The surface of the target that the binder covered was a compact, mostly nonpolar patch, built from helical segments and the loops beside them, with a few polar groups at its edge. It belonged to a transcriptional regulator from Bacteroidota, and the chain modelled may be only one domain of that protein. The binder was an antibody Fv, a heavy and a light variable domain. Both chains were numbered sequentially from their first residue, not by an antibody scheme.

Target sequence: MPAKGNKSAIDLYIIDQVRAKRLAANLSQLDLAFALGVSLGFIGHIESPRYTAKYNIEHINKLAEIFDCSVKDFFPDRSLKS

Starting Fv, heavy then light chain: VH: EVQLVESGGGLVQPKGSLKLSCAASGFTFSSYFMNWVRQAPGKGLEWVARIETKAKSYVTYYADSVKDRFTISRDDSQSMLYLQMNNLKTEDTAMYYCVRGYGYYWGQGTSVTVSS VL: DIQMTQSPASLSASVGETVTITCRASGNIDNYLAWFQQKQGKSPQLLVYNAKFLFDGVPSRFSGSGSGTQYSLKINSLQPEDFGSYYCQHHKTKLWTFGGGTKLEIK

The two are predicted to dock like this:
Amino acid sequence: MPAKGNKSAIDLYIIDQVRAKRLAANLSQLDLAFALGVSLGFIGHIESPRYTAKYNIEHINKLAEIFDCSVKDFFPDRSLKS
Amino acid sequence: EVQLVESGGGLVQPKGSLKLSCAASGFTFSSYFMNWVRQAPGKGLEWVARIETKAKSYVTYYADSVKDRFTISRDDSQSMLYLQMNNLKTEDTAMYYCVRGYGYYWGQGTSVTVSS
Amino acid sequence: DIQMTQSPASLSASVGETVTITCRASGNIDNYLAWFQQKQGKSPQLLVYNAKFLFDGVPSRFSGSGSGTQYSLKINSLQPEDFGSYYCQHHKTKLWTFGGGTKLEIK
Repeated sequence: MPAKGNKSAIDLYIIDQVRAKRLAANLSQLDLAFALGVSLGFIGHIESPRYTAKYNIEHINKLAEIFDCSVKDFFPDRSLKS
Repeated sequence: EVQLVESGGGLVQPKGSLKLSCAASGFTFSSYFMNWVRQAPGKGLEWVARIETKAKSYVTYYADSVKDRFTISRDDSQSMLYLQMNNLKTEDTAMYYCVRGYGYYWGQGTSVTVSS
Repeated sequence: DIQMTQSPASLSASVGETVTITCRASGNIDNYLAWFQQKQGKSPQLLVYNAKFLFDGVPSRFSGSGSGTQYSLKINSLQPEDFGSYYCQHHKTKLWTFGGGTKLEIK
């Protein structure tokens, strides 16, 4: 089934990269919520295809700090067609 | 069911040493950073120490009040957290709690009394 | 090092009343603040995280608010089981600091 909601291809790509980093670091969604300053429900909605929630630019900047990585690590090398 | 069970507390003289243990069960211990928090009798909570996961190279942090005297450590294979306490002072008298992550789960505590 | 100043230190109130506990940080903590409840003889339990979000299972009569350096915990319609001590704590840095605590006594 295709994903529902308003998430663009680039939003989904970033979400997948963040989730991969979270799992590699053995962080729960609650741990990430604490570190990012958001609710557990927000992280859950972001990682679910059923909801429209997505990371904003400020979130991505903080996530690079949380994972000690480049901000560029969350983006593809080239633009994605939407 | 998440469980954290502290042990190793007791009566000890000033300048003595004591090693506290925390046995963890009901969750993947190696996935969580861990803390010790203490509470002196009739007083408030004081954070003592933190140890990160293997993914963050087991980095440790300490409150200034215990730095260079206390050592936090963990054994992920046995799901154990430890606190080695050296050069103990009367002001170290407290209930010591094992705390998972950002404080979602706390143990029951183990009592340390430093008295001559 | 960020210090937390919590007030009041103690408080008496009747069942059904609304109480507010405040916590002030010596520097901006960007809503990285938690509230804990400690019932007499028990370990602390998390109530609120990131200033305003209720932890799972916490009754909706609890609410957290604030921003920057000023934060509050509000308990609406106080119940007998709310007796105990309350602590704020920041996690803006890896060096945690708790407030001094508020002892809540039910009349």

All structures and binding outcomes described here were computed from predicted interfaces; none has been measured.

In the starting model, target Phe34 was the hub. Heavy Tyr102 and Tyr104, both in CDR-H3, packed against it, as did light Leu46, Tyr49 and His91. Heavy Tyr104 also hydrogen-bonded to target Asp31, and light Tyr49 to the backbone of target Leu40. In CDR-L2, light Asn50 hydrogen-bonded to the backbone of target Ala33 and Val38, while light Phe53 covered target Val38 and Ser39. Heavy Ser31 and Tyr32, in CDR-H1, lay against target Asn26 and Asp31. This design was the first template.

The first variant carried a single swap, light Tyr49Leu, at a framework position bordering CDR-L2. It was predicted to destabilize the complex severely. The tyrosine had packed on target Leu30, Phe34 and Ser39 while hydrogen-bonding to the backbone of Leu40. With leucine, the model gave no dependable placement from which to read contacts. Leucine is nonpolar and cannot replace a side-chain hydrogen bond, which probably contributed. The template was unchanged.

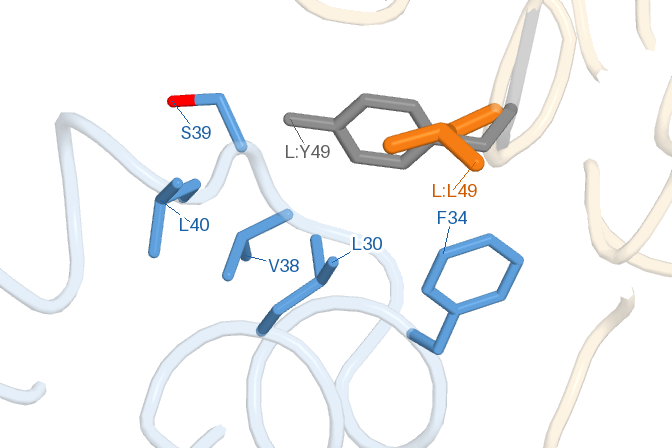
Light Tyr49Leu laid onto the earlier design's pose, with the old side chain in gray, the new one in orange and target Leu30, Phe34, Val38, Ser39 and Leu40 in blue. These views use one predicted model apiece and draw its polar contacts as dashes; some don't hold up in repeat predictions, and the text doesn't count them.

The next variant joined two neighbouring CDR-H1 swaps, heavy Tyr32Lys + Phe33Trp. Computed binding went up, and both were carried forward. Heavy Tyr32 had packed on target Asp31, whereas Lys32 made no lasting contact in this model. Heavy Phe33 had been idle, and Trp33 now grazed target Leu27 and Asp31. Elsewhere, heavy Thr53 gained a hydrogen bond to target Asn26, heavy Ala55 settled on Ala25, and light Tyr32 reached Ala35. The direct gains were thin, so the improvement may have come largely from these shifts, and the two swaps cannot be ranked.

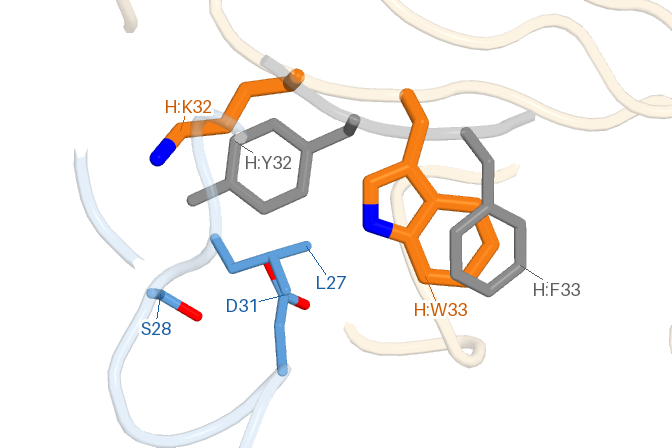
Heavy Tyr32Lys and Phe33Trp beside target Leu27, Ser28 and Asp31.

A pair spanning both chains followed: heavy Ala55Leu in CDR-H2 + light Asn50Arg in CDR-L2. The modelled interface deteriorated drastically, and the template stood. Heavy Ala55 had rested on target Ala25. Light Asn50 had hydrogen-bonded to the backbone of target Ala33 and Val38 and packed on Phe34 and Gly37. Neither replacement could be placed reliably. Arginine is much longer than asparagine and positively charged, a likely poor fit for so closely contacted a site, but the pair did not show which swap did the damage.

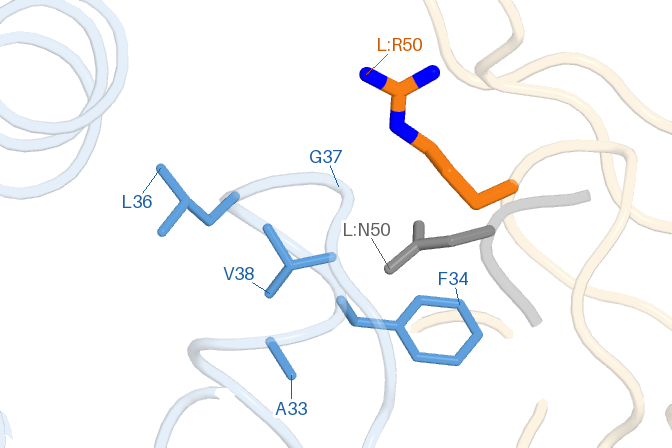
Light Asn50Arg with target Ala33, Phe34, Leu36, Gly37 and Val38.

Heavy Ser31Asp + Ala55His then altered CDR-H1 and CDR-H2 together. This variant was predicted to stabilize the complex, and it became the template. Heavy Ser31 had only brushed target Asn26; Asp31 both packed against it and hydrogen-bonded to it. Heavy Ala55 had touched target Ala25, and His55 kept that contact while adding a hydrogen bond to the backbone of Ala24. Heavy Trp33 also came to pack on target Leu27. Against this, the hydrogen bonds from heavy Thr53 to target Asn26 and from heavy Tyr104 to the backbone of target Asp31 disappeared. Two larger polar side chains plausibly suited this edge better than serine and alanine, though their shares remained unresolved.

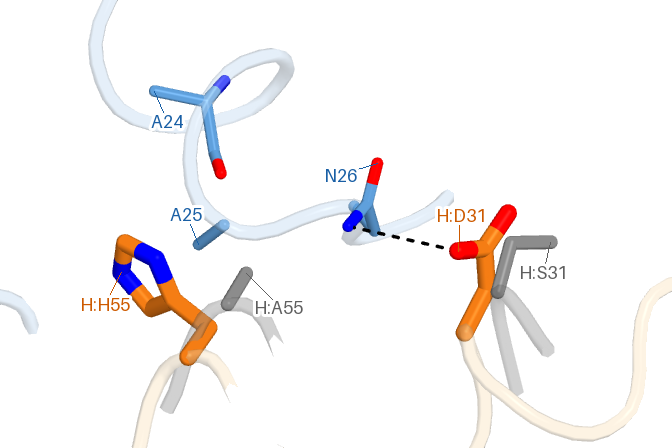
Heavy Ser31Asp and Ala55His near target Ala24, Ala25 and Asn26.

In CDR-L1, light Tyr32Leu was tried alone. The modelled interface improved, and the leucine was kept. On local contacts this was surprising: the tyrosine had packed on target Ala35, Leu36, Gly37 and Lys62 and hydrogen-bonded to the backbone of Ala35, while the leucine only skimmed Phe34, Ala35, Leu36 and Gly37. The compensation appeared elsewhere. Heavy Lys32, idle until then, formed a salt bridge with target Asp31, and light His91 hydrogen-bonded to the backbone of target Phe34. The smaller side chain may have let the chains settle differently, but the contacts do not prove it.

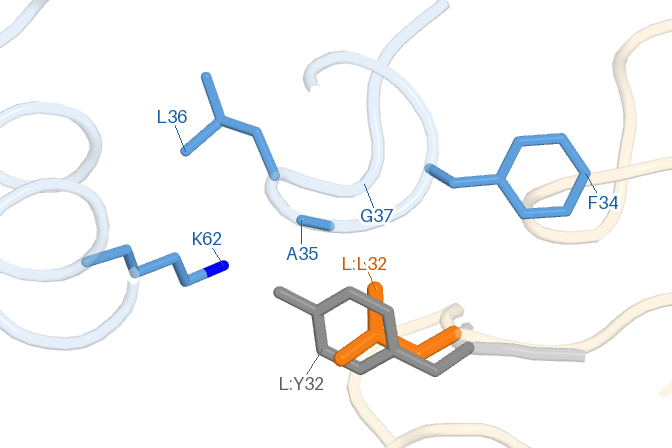
Light Tyr32Leu against target Phe34, Ala35, Leu36, Gly37 and Lys62.

Light Leu32Ile + Phe53Ile placed a branched aliphatic residue in both CDR-L1 and CDR-L2. Computed binding went down steeply, and neither swap was retained. Light Leu32 had made only glancing contacts, whereas Phe53 had packed on target Val38 and Ser39. The resulting pose was too uncertain to show what either isoleucine did. Loss of the broad phenylalanine ring offers one plausible reason, but the swaps were not separated.

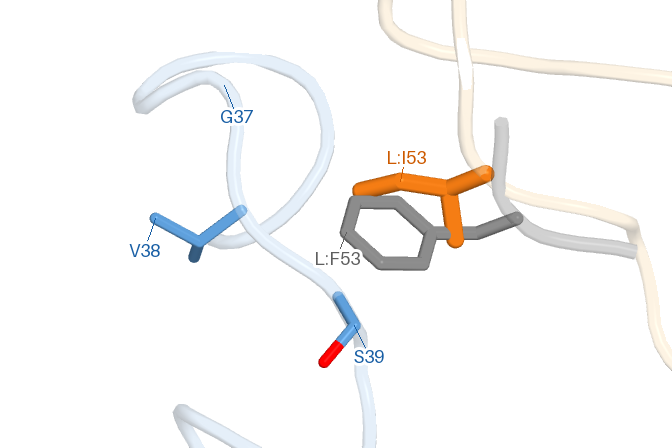
Light Phe53Ile beside target Gly37, Val38 and Ser39.

The following variant combined heavy Asp31His in CDR-H1 with light Tyr49Val in the framework. It was predicted to destabilize the complex by a wide margin, so the template remained. Heavy His31 still packed on target Asn26 but lost the hydrogen bond. Light Val49 kept target Phe34 and touched Leu40, yet gave up packing on Leu30 and Ser39 and the hydrogen bond to the Leu40 backbone. A new hydrogen bond from light Asn50 to the Phe34 backbone did not compensate. Valine's small, nonpolar side chain could not do all that tyrosine had done, although the histidine may also have contributed.

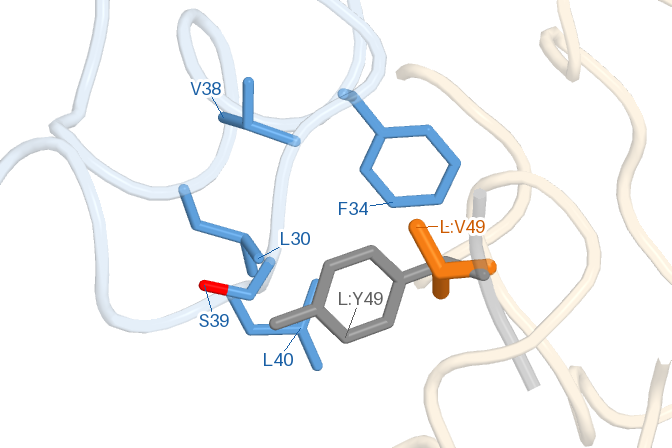
Light Tyr49Val with target Leu30, Phe34, Val38, Ser39 and Leu40.

Light Asn50Phe tested CDR-L2 with no accompanying change. The modelled interface deteriorated badly, and asparagine stayed. It had hydrogen-bonded to the backbone of target Ala33 and Val38 while packing on Phe34 and Gly37; phenylalanine yielded no trustworthy pose. A bulky ring without polar groups could not supply those hydrogen bonds, which probably counted for more here than added nonpolar surface.

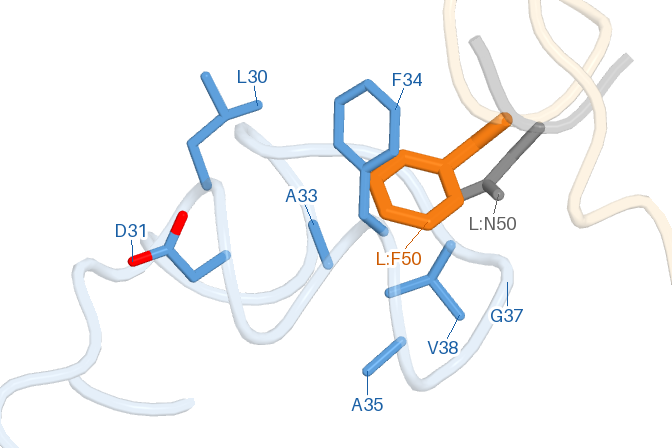
Light Asn50Phe laid onto the earlier design's pose, with target Leu30, Asp31, Ala33, Phe34, Ala35, Gly37 and Val38.

Heavy His55Ala + Tyr104Asp returned CDR-H2 to its original alanine while changing CDR-H3. Computed binding went down clearly, though not to the extent of the heaviest losses, and the template held. Heavy His55 had packed on target Ala25; Ala55 merely brushed Ala24, Ala25 and Asn26. Heavy Tyr104 had packed on target Leu30 and Phe34 and hydrogen-bonded to Asp31, whereas Asp104 only grazed Leu30. Losing the aromatic ring was a likely cost, but this pair alone could not divide the blame.

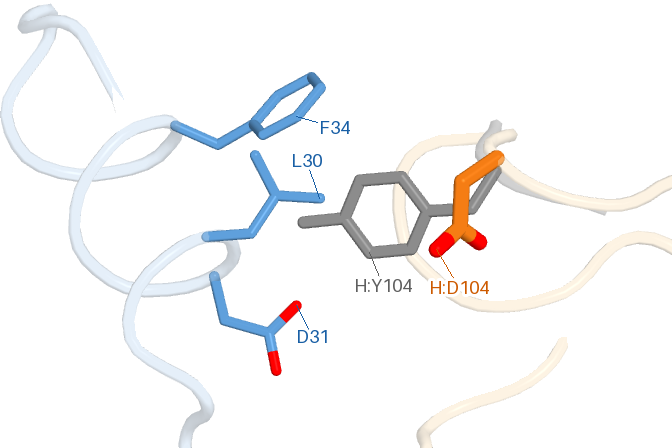
Heavy Tyr104Asp near target Leu30, Asp31 and Phe34.

Heavy Tyr104Asn + light Phe53Asn replaced an aromatic residue in CDR-H3 and another in CDR-L2. The variant was predicted to destabilize the complex greatly, and both aromatics were retained. Heavy Asn104 kept only a faint touch on target Leu30, losing Phe34 and the hydrogen bond to Asp31. Light Asn53 still packed on target Ser39 but no longer on Val38. Small polar side chains probably covered these nonpolar neighbours poorly, with the two contributions left entangled.

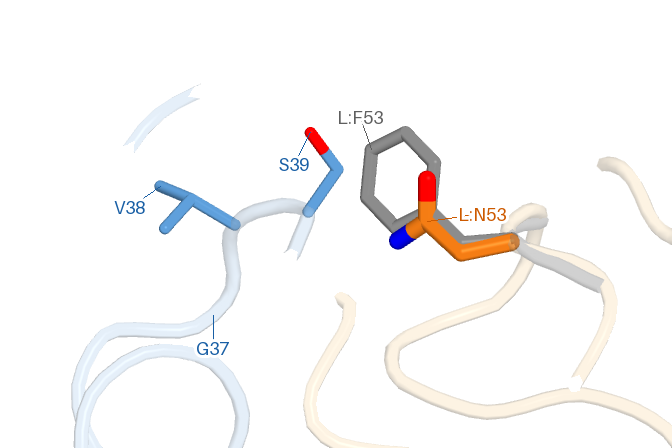
Light Phe53Asn beside target Gly37, Val38 and Ser39.

Next came heavy Tyr102Ile in CDR-H3 + light Phe55Tyr in CDR-L2. The modelled interface deteriorated sharply, leaving the template in place. Heavy Tyr102 had packed on target Asp31, Phe34 and Ala35, while light Phe55 had scarcely met Leu30. No contacts could be read with confidence for either replacement. Since heavy Tyr102 had the larger role, its lost ring was the likelier problem, but that remained an inference.

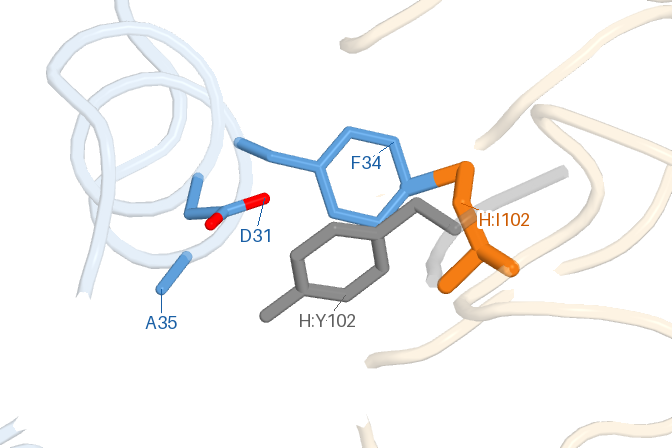
Heavy Tyr102Ile with target Asp31, Phe34 and Ala35.

Light Tyr49Ile revisited the framework position by itself. Computed binding went down heavily, and the tyrosine remained. Light Ile49 packed on target Phe34 and Leu40 but lost Leu30, Ser39 and the hydrogen bond to the Leu40 backbone. Light Asn50 gained a hydrogen bond to the Phe34 backbone, while the salt bridge between heavy Lys32 and target Asp31 vanished. Isoleucine, like leucine, lacks the polar group and aromatic ring that tyrosine offers, so greasy contact alone appeared insufficient here.

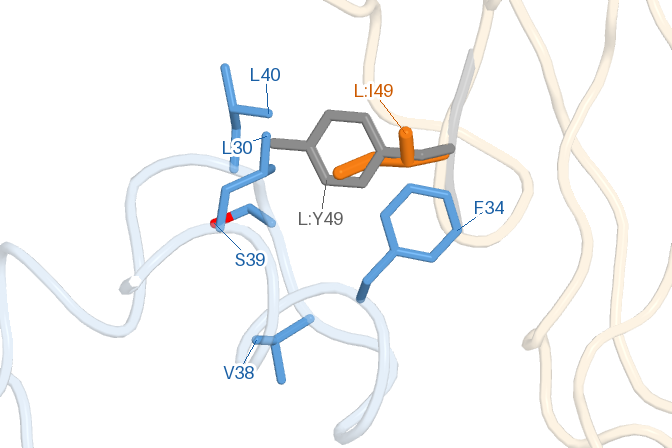
Light Tyr49Ile against target Leu30, Phe34, Val38, Ser39 and Leu40.

Heavy Tyr102Ile was then paired with light Phe55Leu. This variant, too, was predicted to destabilize the complex strongly, and neither swap was adopted. Heavy Ile102 held on to target Phe34 but lost Asp31 and Ala35. Light Leu55, like the phenylalanine before it, only skimmed Leu30. The disturbance spread: heavy Trp33 lost target Leu27, and heavy Tyr104 lost both its packing on Leu30 and its hydrogen bond to Asp31. The smaller, non-aromatic isoleucine plausibly supported this region less well, though the light-chain swap was never isolated.

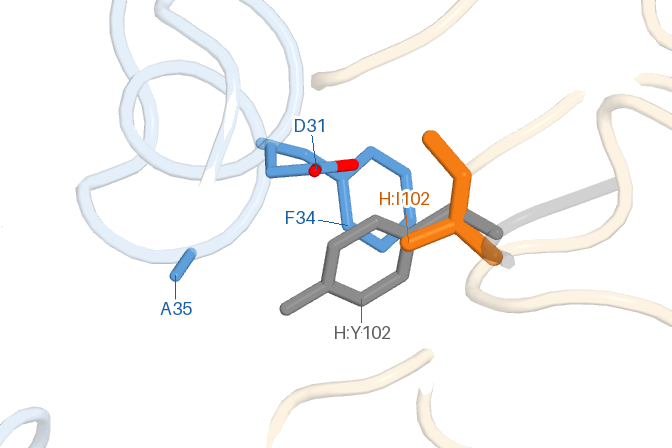
Heavy Tyr102Ile, from the pair with light Phe55Leu, near target Asp31, Phe34 and Ala35.

Heavy Tyr102Leu + light Tyr49Gln altered two tyrosines that both met target Phe34. Computed binding went down severely, and the template was left alone. Heavy Tyr102 had also packed on target Asp31 and Ala35; light Tyr49 had covered Leu30 and Ser39 and hydrogen-bonded to the Leu40 backbone. The new side chains had no reliable placement. Glutamine is polar but has no ring, so polarity without aromatic surface may not have been enough at light position 49; the leucine's share was unknown.

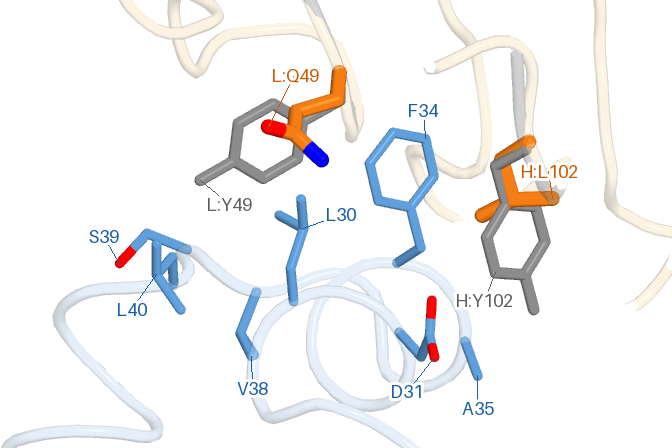
Heavy Tyr102Leu and light Tyr49Gln laid onto the earlier design's pose, with target Leu30, Asp31, Phe34, Ala35, Val38, Ser39 and Leu40.

Heavy Tyr104Asp was now examined without the CDR-H2 change. The modelled interface deteriorated plainly, so tyrosine was kept. Heavy Asp104 barely reached target Leu30, losing Phe34 and the hydrogen bond to Asp31. Its negative charge probably sat poorly near the like-charged target Asp31. This swap was therefore enough by itself to weaken the prediction, although any separate effect of heavy His55Ala stayed open.

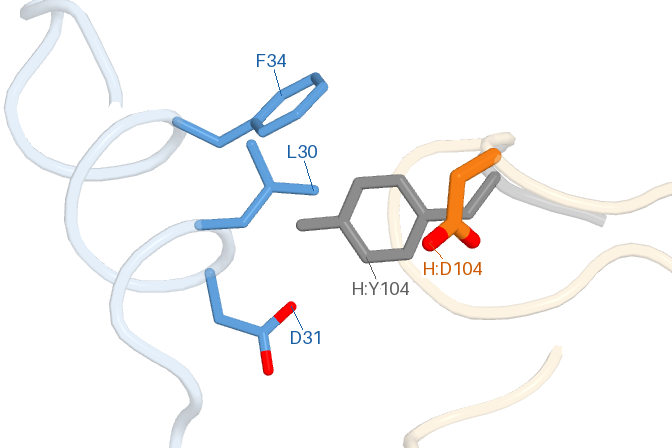
Heavy Tyr104Asp, as a single swap, with target Leu30, Asp31 and Phe34.

Heavy Tyr104Gln offered a longer, neutral side chain at the same place. It was predicted to destabilize the complex, again plainly, and was not carried forward. Heavy Gln104 still packed on target Phe34 but lost Leu30 and the hydrogen bond to Asp31; heavy Asp31 also lost its hydrogen bond to target Asn26. Removing the negative charge had not restored what tyrosine provided, which pointed to the aromatic ring as part of its value.

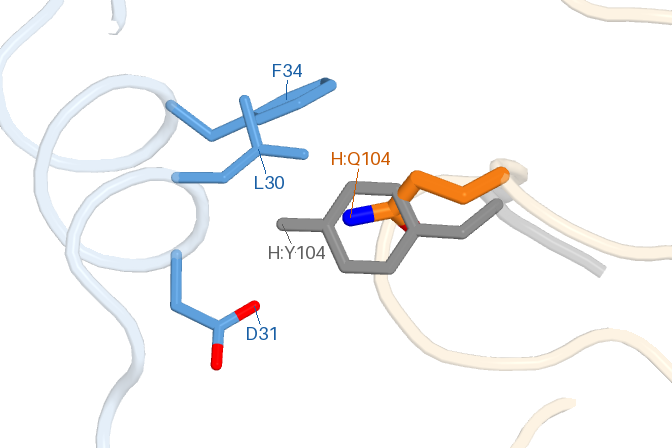
Heavy Tyr104Gln beside target Leu30, Asp31 and Phe34.

The best design overall was therefore the template reached with light Tyr32Leu. It combined heavy Ser31Asp, Tyr32Lys, Phe33Trp and Ala55His with that light-chain swap, and its computed binding stood far above that of the starting Fv.

Final Fv, heavy then light chain: VH: EVQLVESGGGLVQPKGSLKLSCAASGFTFSDKWMNWVRQAPGKGLEWVARIETKHKSYVTYYADSVKDRFTISRDDSQSMLYLQMNNLKTEDTAMYYCVRGYGYYWGQGTSVTVSS VL: DIQMTQSPASLSASVGETVTITCRASGNIDNLLAWFQQKQGKSPQLLVYNAKFLFDGVPSRFSGSGSGTQYSLKINSLQPEDFGSYYCQHHKTKLWTFGGGTKLEIK

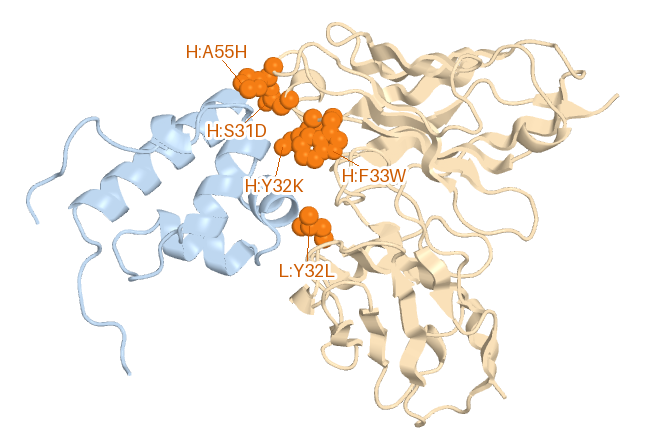
The whole final complex, with the target in pale blue, the binder in pale orange and the side chains that differ from the start as orange spheres.

Taken together, the predictions favoured a binder that surrounded target Phe34 with aromatic residues and satisfied the polar groups around it. Light Tyr49 was the clearest requirement: leucine and isoleucine each failed alone, and valine and glutamine failed in pairs, so a side chain combining a ring with hydrogen-bonding ability was favoured. Heavy Tyr104 needed similar character, since aspartate and glutamine were both worse alone. Heavy Tyr102 and light Phe53 also appeared to merit aromatic residues, but less certainly, because they were changed only in pairs. Light Asn50 favoured a compact polar side chain able to reach the target backbone; phenylalanine failed alone, and arginine failed in a pair.

At the edge, the predictions favoured charge and polarity matched to the target: heavy Asp31 toward target Asn26, and heavy Lys32 toward target Asp31. Heavy Trp33 added nonpolar cover over target Leu27. Heavy His55 came with an improvement, but its hydrogen bond did not persist in the final model, so its own value was less clear. Light position 32 favoured leucine over tyrosine, a reminder that more local contacts need not mean a better computed complex. The main things to avoid were aliphatic replacements for light Tyr49, loss of the ring at heavy Tyr104, and bulk in place of light Asn50.